Changes to a minibinder for a tautomerase-like protein

The target was a tautomerase-like protein from Pseudonocardia.

Target sequence: MGADPVMVVVRVKAPADVDPYTLEAELTRAICARPMTAELVLLPSWRRRSEGGLRRHDFVALLCAARTRSPSELTRAAEKIMGKAVRKRFGVAASAKVRPARSPEEIDAFWCSLRGTPCRL

Starting binder sequence: SLKEEYEKMLPEKDRRKFRQFYKLAKMRVIWLVSLGKSSSKAIKRILKIIKKLIKETKKEDSEDSKSLLKIYKVLKKLFKIYLKEVEKNE

Modelled complex:
């Protein structure tokens, strides 16, 4: 397997008409075409509005690489791969930002985000 | 697979959301184990989260909350089986 897995938050800006599940599939395809694997889960944000024709979509992902990589190396690699993929598929204004999850509390909050309504865990 | 069997217990409209919650649970187990938790402790943490989600969702009275409850109950059953399998092998 190689490196320890890294839990990350992925923020994508893409044209407002892009189906977020199509986006999930494209990100998964792009990352898994490399010596890196990922599981991605869309975190719905139905209250967000478009900004300049772009809509923000958040995902949580678990990244693994075939070779040992530091968490920062893996995060940067994923950001470059995903950014390139979304720009190629959805236009030069699209972008991806990737950062490590900060705490177990943030990760627990993903459950409420996926649920789509406020909750306390 | 067992996950696929349990997914099929749900109406088609609920299966995508079930897969999403399943993936999140799986990712959390993998991460907790990578941080040094045993598999059984990681799965117990997941079951605790699911039980809290059920409790919170029961406070709502909507079609969405009914769908979520079905999803959580199926997910709970699935992860209880995983826990038993892990504990049997420890």
């Amino acid at each position: 397997m190689g490196a320890d897995p890294v839990m990350v938050v992925v923020r994508v800006k893409a044209p407002a008409d892009v189906d977020p599940y199509t986006l999930e599939a494209e990100l998964t395809r792009a990352i898994c075409a490399r010596p890196m694997t990922a599981e991605l889960v869309l975190l719905p944000s139905w209250r967000r509005r478009s900004e300049g024709g772009l809509r923000r979509h958040d995902f949580v992902a678990l990244l693994c690489a075939a070779r040992t990589r530091s968490p920062s190396e893996l995060t940067r690699a994923a950001e470059k791969i995903m950014g390139k993929a979304v720009r190629k598929r959805f236009g030069v204004a699209a972008s991806a930002k990737v950062r490590p999850a900060r705490s177990p509390e943030e990760i627990d909050a993903f459950w409420c985000s996926l649920r789509g309504t406020p909750c306390r865990l | 697979s067992l996950k696929e069997e349990y997914e099929k217990m749900l109406p088609e409209k609920d299966r995508r959301k079930f897969r999403q919650f399943y993936k999140l649970a799986k990712m959390r187990v993998i991460w907790l184990v990578s941080l040094g938790k045993s598999s059984s402790k990681a799965i117990k943490r997941i079951l605790k989260i699911i039980k809290k989600l059920i409790k919170e969702t029961k406070k709502e009275d909507s079609e969405d909350s009914k769908s979520l409850l079905k999803i959580y109950k199926v997910l709970k059953k699935l992860f209880k089986i995983y826990l038993k399998e892990v504990e049997k092998n420890e």

Every structure and effect on binding described here was computed by a model, not measured.

1. In the R45Y mutant, the predicted bond with the target was about as strong as in the parent sequence. On the binder's third helix, arginine's salt bridge to target D108 became a hydrogen bond from tyrosine, so a charge seemed dispensable here. The change was set aside.

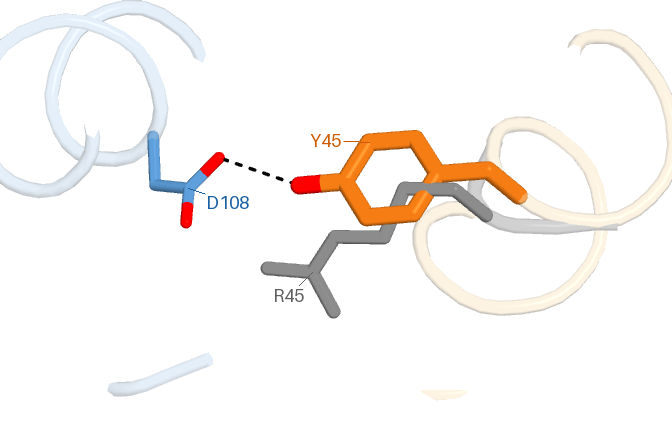
R45Y beside target D108, with the old side chain gray, the new one orange and the target blue. Here and below, any dashes link polar atoms that lie close in one sampled model; the text follows the consensus of the predictions, so the two can differ.

2. Once A25G was made, the modelled interaction was essentially preserved. Alanine, on the binder's second helix, had rested against target W111, which glycine hardly reached. That methyl group apparently contributed little, and the parent sequence stayed.

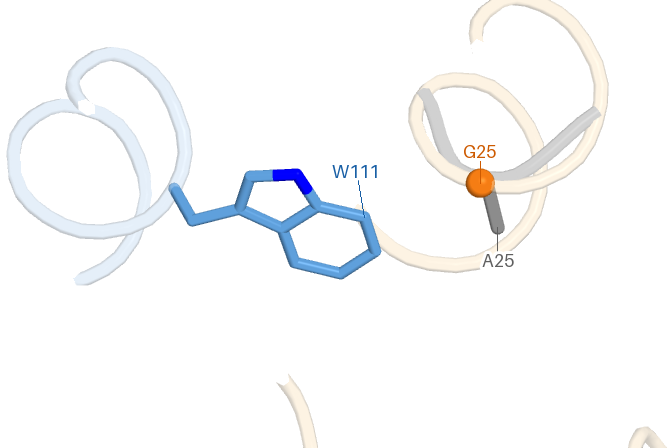
A25G and target W111.

3. The predicted effect of M27W on binding was a reduction. This second-helix methionine had lain against target E39, V60, A61 and L62. Tryptophan added M7, L40 and V41 and hydrogen-bonded to E39, but binder I30, S34 and R45 lost their contacts. The rigid ring may have displaced its neighbors, and we dropped it.

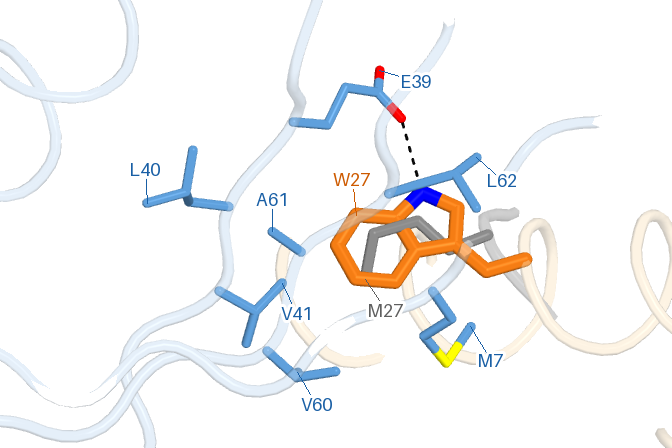
M27W among target M7, E39, V41, V60 and L62.

4. With K17A and F21L, both on the second helix, the predicted grip loosened. Alanine lost lysine's hydrogen bond to the backbone of target L114, while leucine kept phenylalanine's contacts with W111 and L114 but not R115. Either loss could have mattered, and neither change was kept.

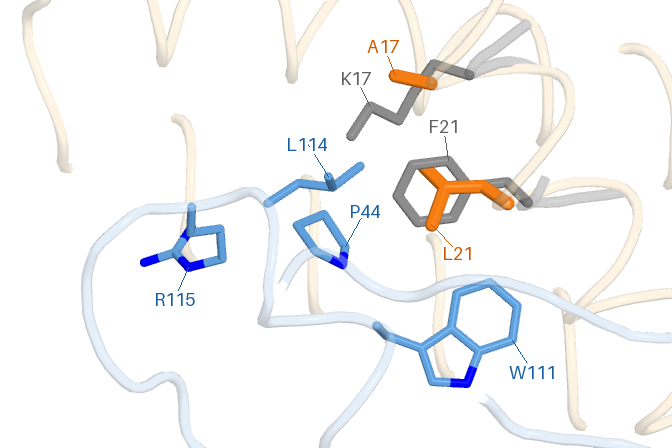
K17A and F21L near target W111, L114 and R115.

5. We checked R45Y with E56I in silico, and the pair looked like an upgrade. Y45 hydrogen-bonded to target D108 and lay against it. Farther along the third helix, glutamate had only grazed target R115 and R120, whereas isoleucine settled against C119. Since R45Y alone had been neutral, this hydrophobic contact was the likelier cause, though the changes might have cooperated. This mutant became the parent sequence.

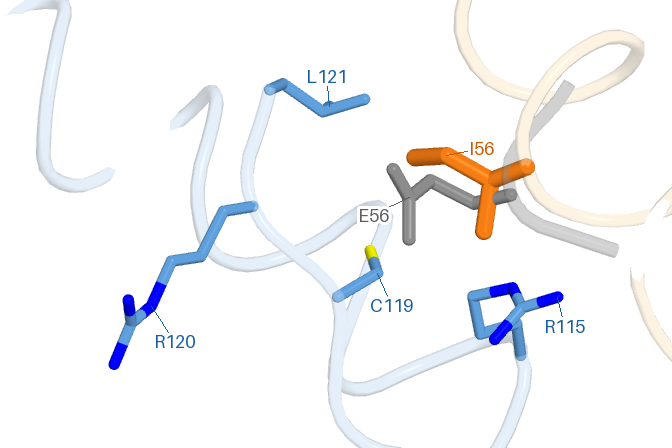
E56I near target R115, C119, R120 and L121.

6. Given M27I and E60Q, the binder was expected to bind about as strongly as the parent sequence. Isoleucine retained target M7, V60 and L62, trading A61 for E39. In the loop after the third helix, glutamine replaced a salt bridge to target R115 with a hydrogen bond. Both interactions survived in similar form, and the parent sequence stood.

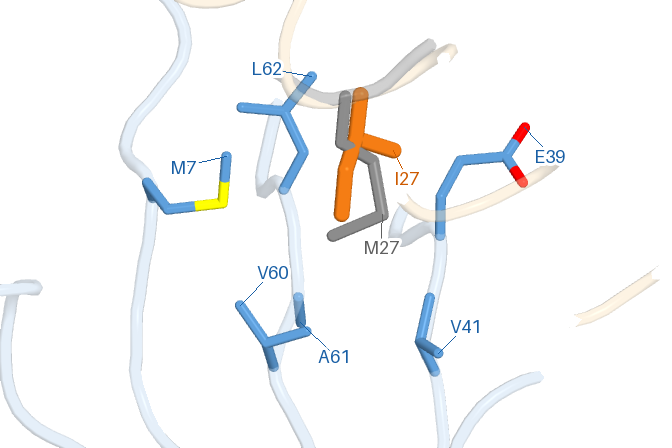
M27I among target M7, E39, V60 and L62.

7. In the mutant with K52Q and L68Y, predicted binding was about level with the parent sequence. Third-helix glutamine still touched target L121 but lost lysine's hydrogen bond to its backbone. Fourth-helix tyrosine kept leucine's contact with target R115 and added a hydrogen bond to that residue's backbone. These effects may have cancelled, or both been small. We kept neither change.

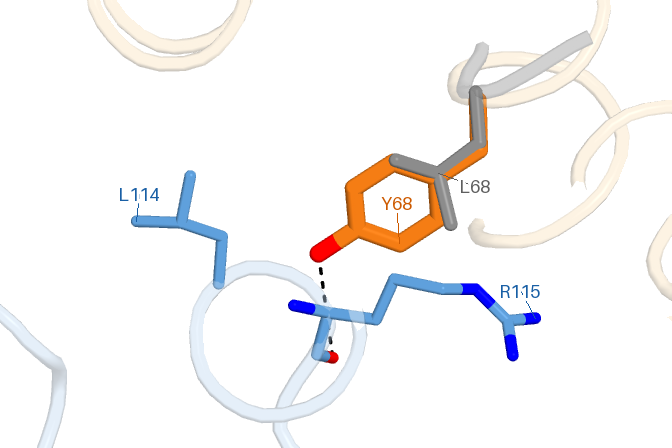
L68Y beside target L114 and R115.

8. Once E60D was made, the modelled interaction was largely preserved. The shorter acid lost the salt bridge to target R115, and binder L68 also left that residue. The bridge therefore seemed to matter little, perhaps because a loop charge is readily solvated by water. The parent sequence stayed.

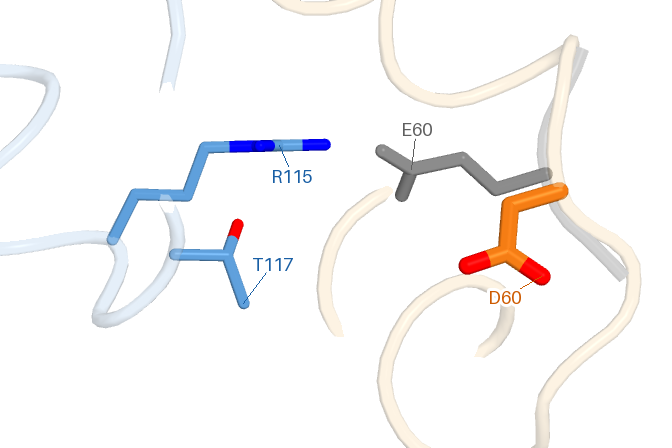
E60D near target R115 and T117.

9. The predicted effect of K26L with T57R was a large reduction. Second-helix leucine gave up lysine's salt bridge to target E39. Third-helix arginine exchanged threonine's hydrogen bond to target R115 for one to the T117 backbone. Binder Q20, F21 and L24 also lost contacts with L114, R115 and F110, respectively. A long cation near R115 may have disturbed the fit, but neither change was tested alone. Both were discarded.

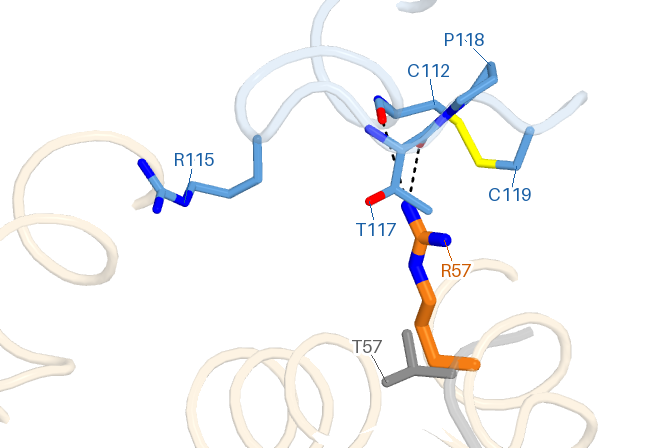
T57R near target R115, T117 and C119.

10. With R16Y and I49V, the predicted grip neither tightened nor loosened appreciably. On the second helix, tyrosine kept arginine's contact with target Y21 and added a hydrogen bond to E24. On the third, the shorter valine held target W111 but no longer reached L121. This possibly even trade was not carried forward.

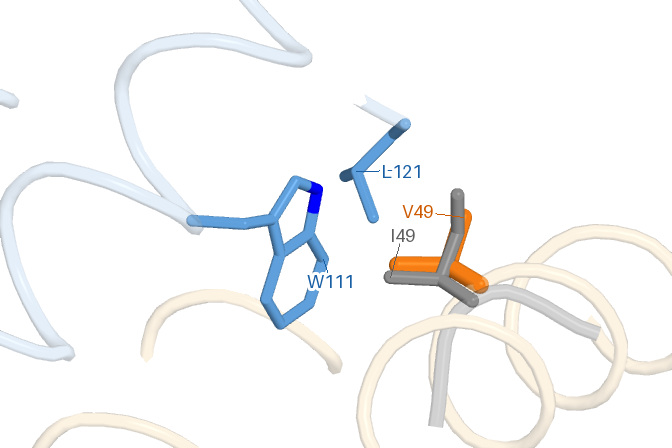
I49V with target W111 and L121.

11. F21V with A25V looked like a downgrade in the model. Phenylalanine had covered target W111, L114 and R115, while V21 merely brushed W111 and L114. V25 touched W111 as alanine had, and binder I49 and K52 came away from target L121. Losing the ring was a plausible cause, but so was crowding at position 25. We dropped the pair.

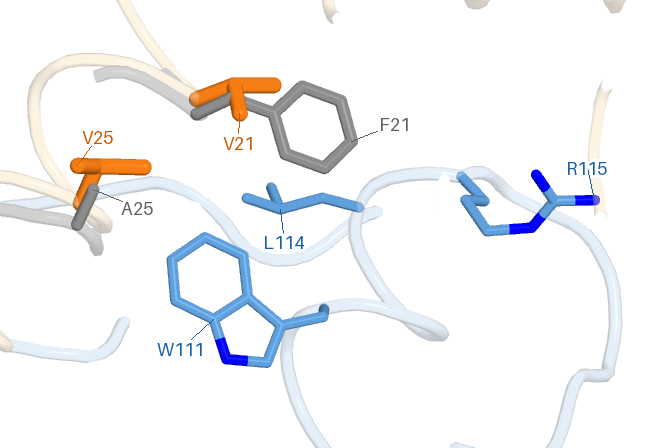
F21V and A25V near target W111, L114 and R115.

12. Carrying F21Y and T57A, the binder was expected to bind about as strongly as the parent sequence. The new tyrosine stayed against target W111 and L114 and hydrogen-bonded to the backbone of W111 and R115. Alanine lost threonine's hydrogen bond to R115. Retaining an aromatic ring seemed compatible with this site, although a gain could have masked a loss. Neither change was adopted.

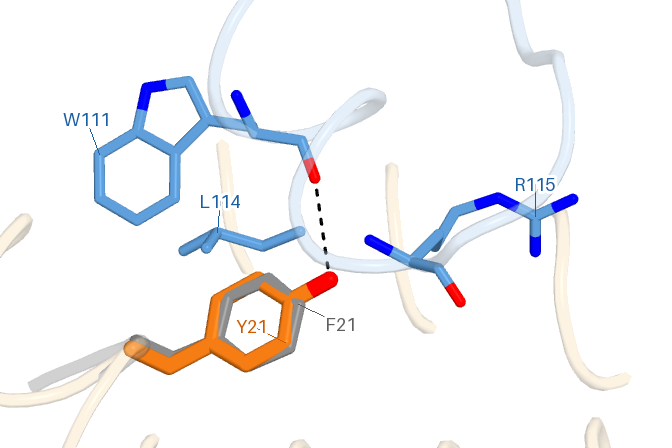
F21Y against target W111, L114 and R115.

13. In the mutant with A25V alone, the predicted bond was weaker than in the parent sequence. Valine still touched target W111, and binder Q20 and K23 even gained hydrogen bonds, so the contacts did not explain the result. Since glycine had been tolerated, a branched side chain may have been too bulky here. This change could also have accounted for the decline in mutant 11, and we rejected it.

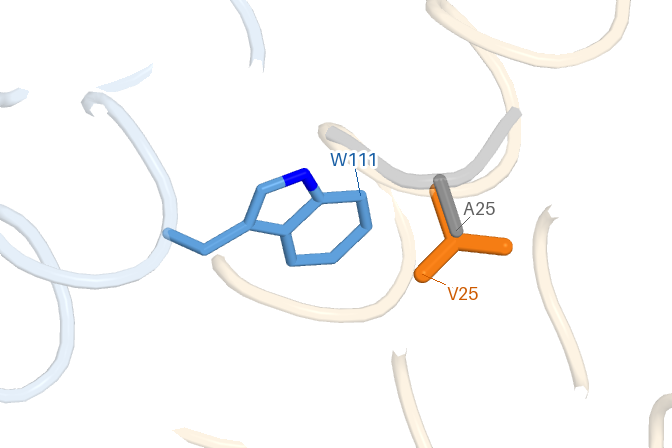
A25V against target W111.

14. Once L24N and W31G were made, the modelled interaction was severely undermined. On the second helix, leucine had nestled against target F110, W111 and L114, of which asparagine kept only L114. Tryptophan had spanned target M7, P104 and I107, whereas glycine scarcely reached M7. Lost hydrophobic burial was the likely reason, though we could not divide it between the changes. Both were discarded.

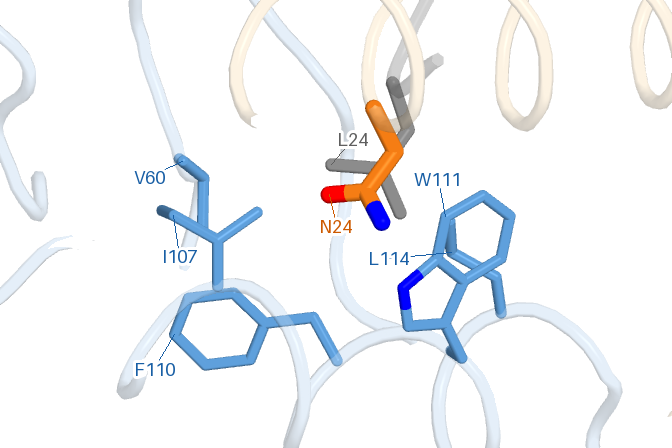
L24N near target F110, W111 and L114.

15. The predicted effect of R28Q was an improvement. This second-helix arginine had lain against target I107 and formed a salt bridge with D108. Glutamine kept I107 and hydrogen-bonded to both D108 and W111, while binder K23 and M27 gained contacts around target E39 to V41. A shorter, neutral amide may have suited this partly hydrophobic site better. This mutant became the parent sequence.

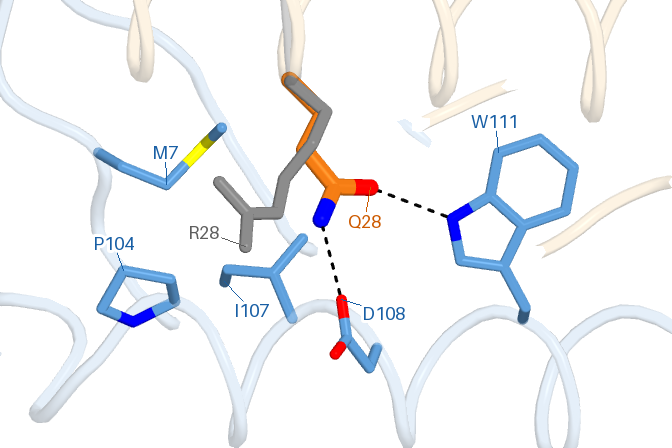
R28Q among target I107, D108 and W111.

16. With L35A, the predicted grip stayed about the same. This second-helix leucine had only skimmed target P104, and alanine made no lasting contact. The position appeared peripheral, and we kept the parent sequence.

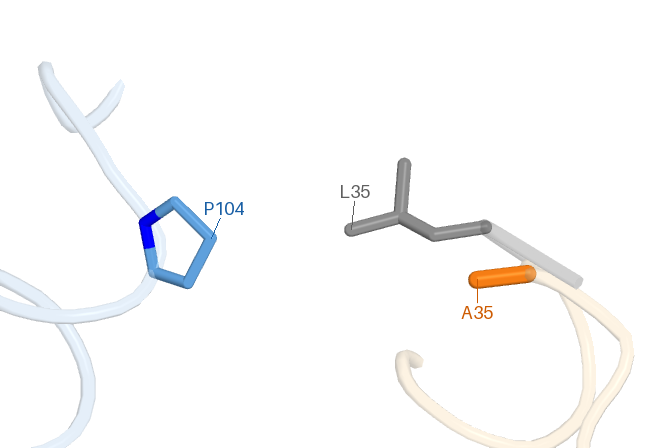
L35A near target P104.

17. We checked L24M in silico, and it looked like a wash. Methionine met target F110, W111 and L114 just as leucine had, suggesting that either hydrophobic side chain could fill the site. It was not adopted.

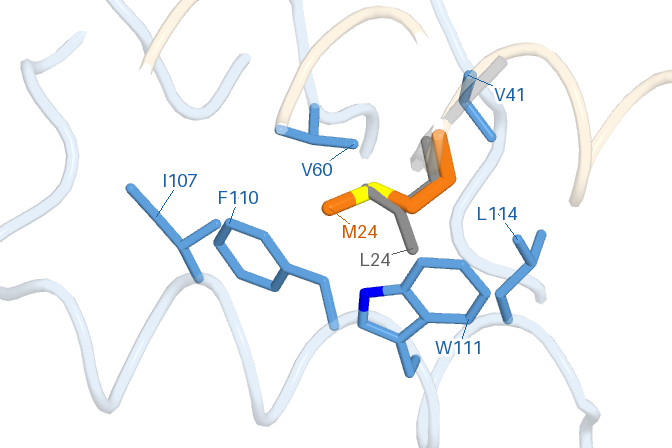
L24M against target F110, W111 and L114.

The best design overall was mutant 15, which carried R28Q, R45Y and E56I. It was predicted to bind better than the starting binder, with a confidently modelled interface.

Final binder sequence: SLKEEYEKMLPEKDRRKFRQFYKLAKMQVIWLVSLGKSSSKAIKYILKIIKKLIKITKKEDSEDSKSLLKIYKVLKKLFKIYLKEVEKNE

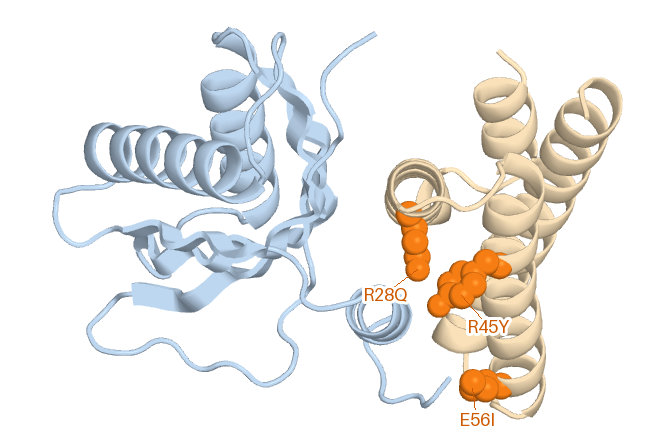
The final complex, with the target pale blue, the binder pale orange and the side chains that differ from the start as orange spheres.

So what did this target want? The predictions favored hydrophobic cover around target W111 and L114, supplied by the binder's second helix and backed by its I46, I49, I50 and L53. They favored an aromatic ring at binder position 21, leucine or methionine at 24, and alanine or glycine at 25. Binder M27 covered the target strands around V60 and L62, and W31 spanned target M7, P104 and I107. The predicted gains came with glutamine at 28, hydrogen-bonding to target D108 and W111, and with isoleucine at 56 against target C119, introduced alongside Y45. Salt bridges from binder positions 28, 45 and 60 were dispensable.

The predictions argued against valine at 25 and tryptophan at 27. They also disfavored K17A with F21L and, most strongly, K26L with T57R and L24N with W31G, although those changes were judged only as pairs.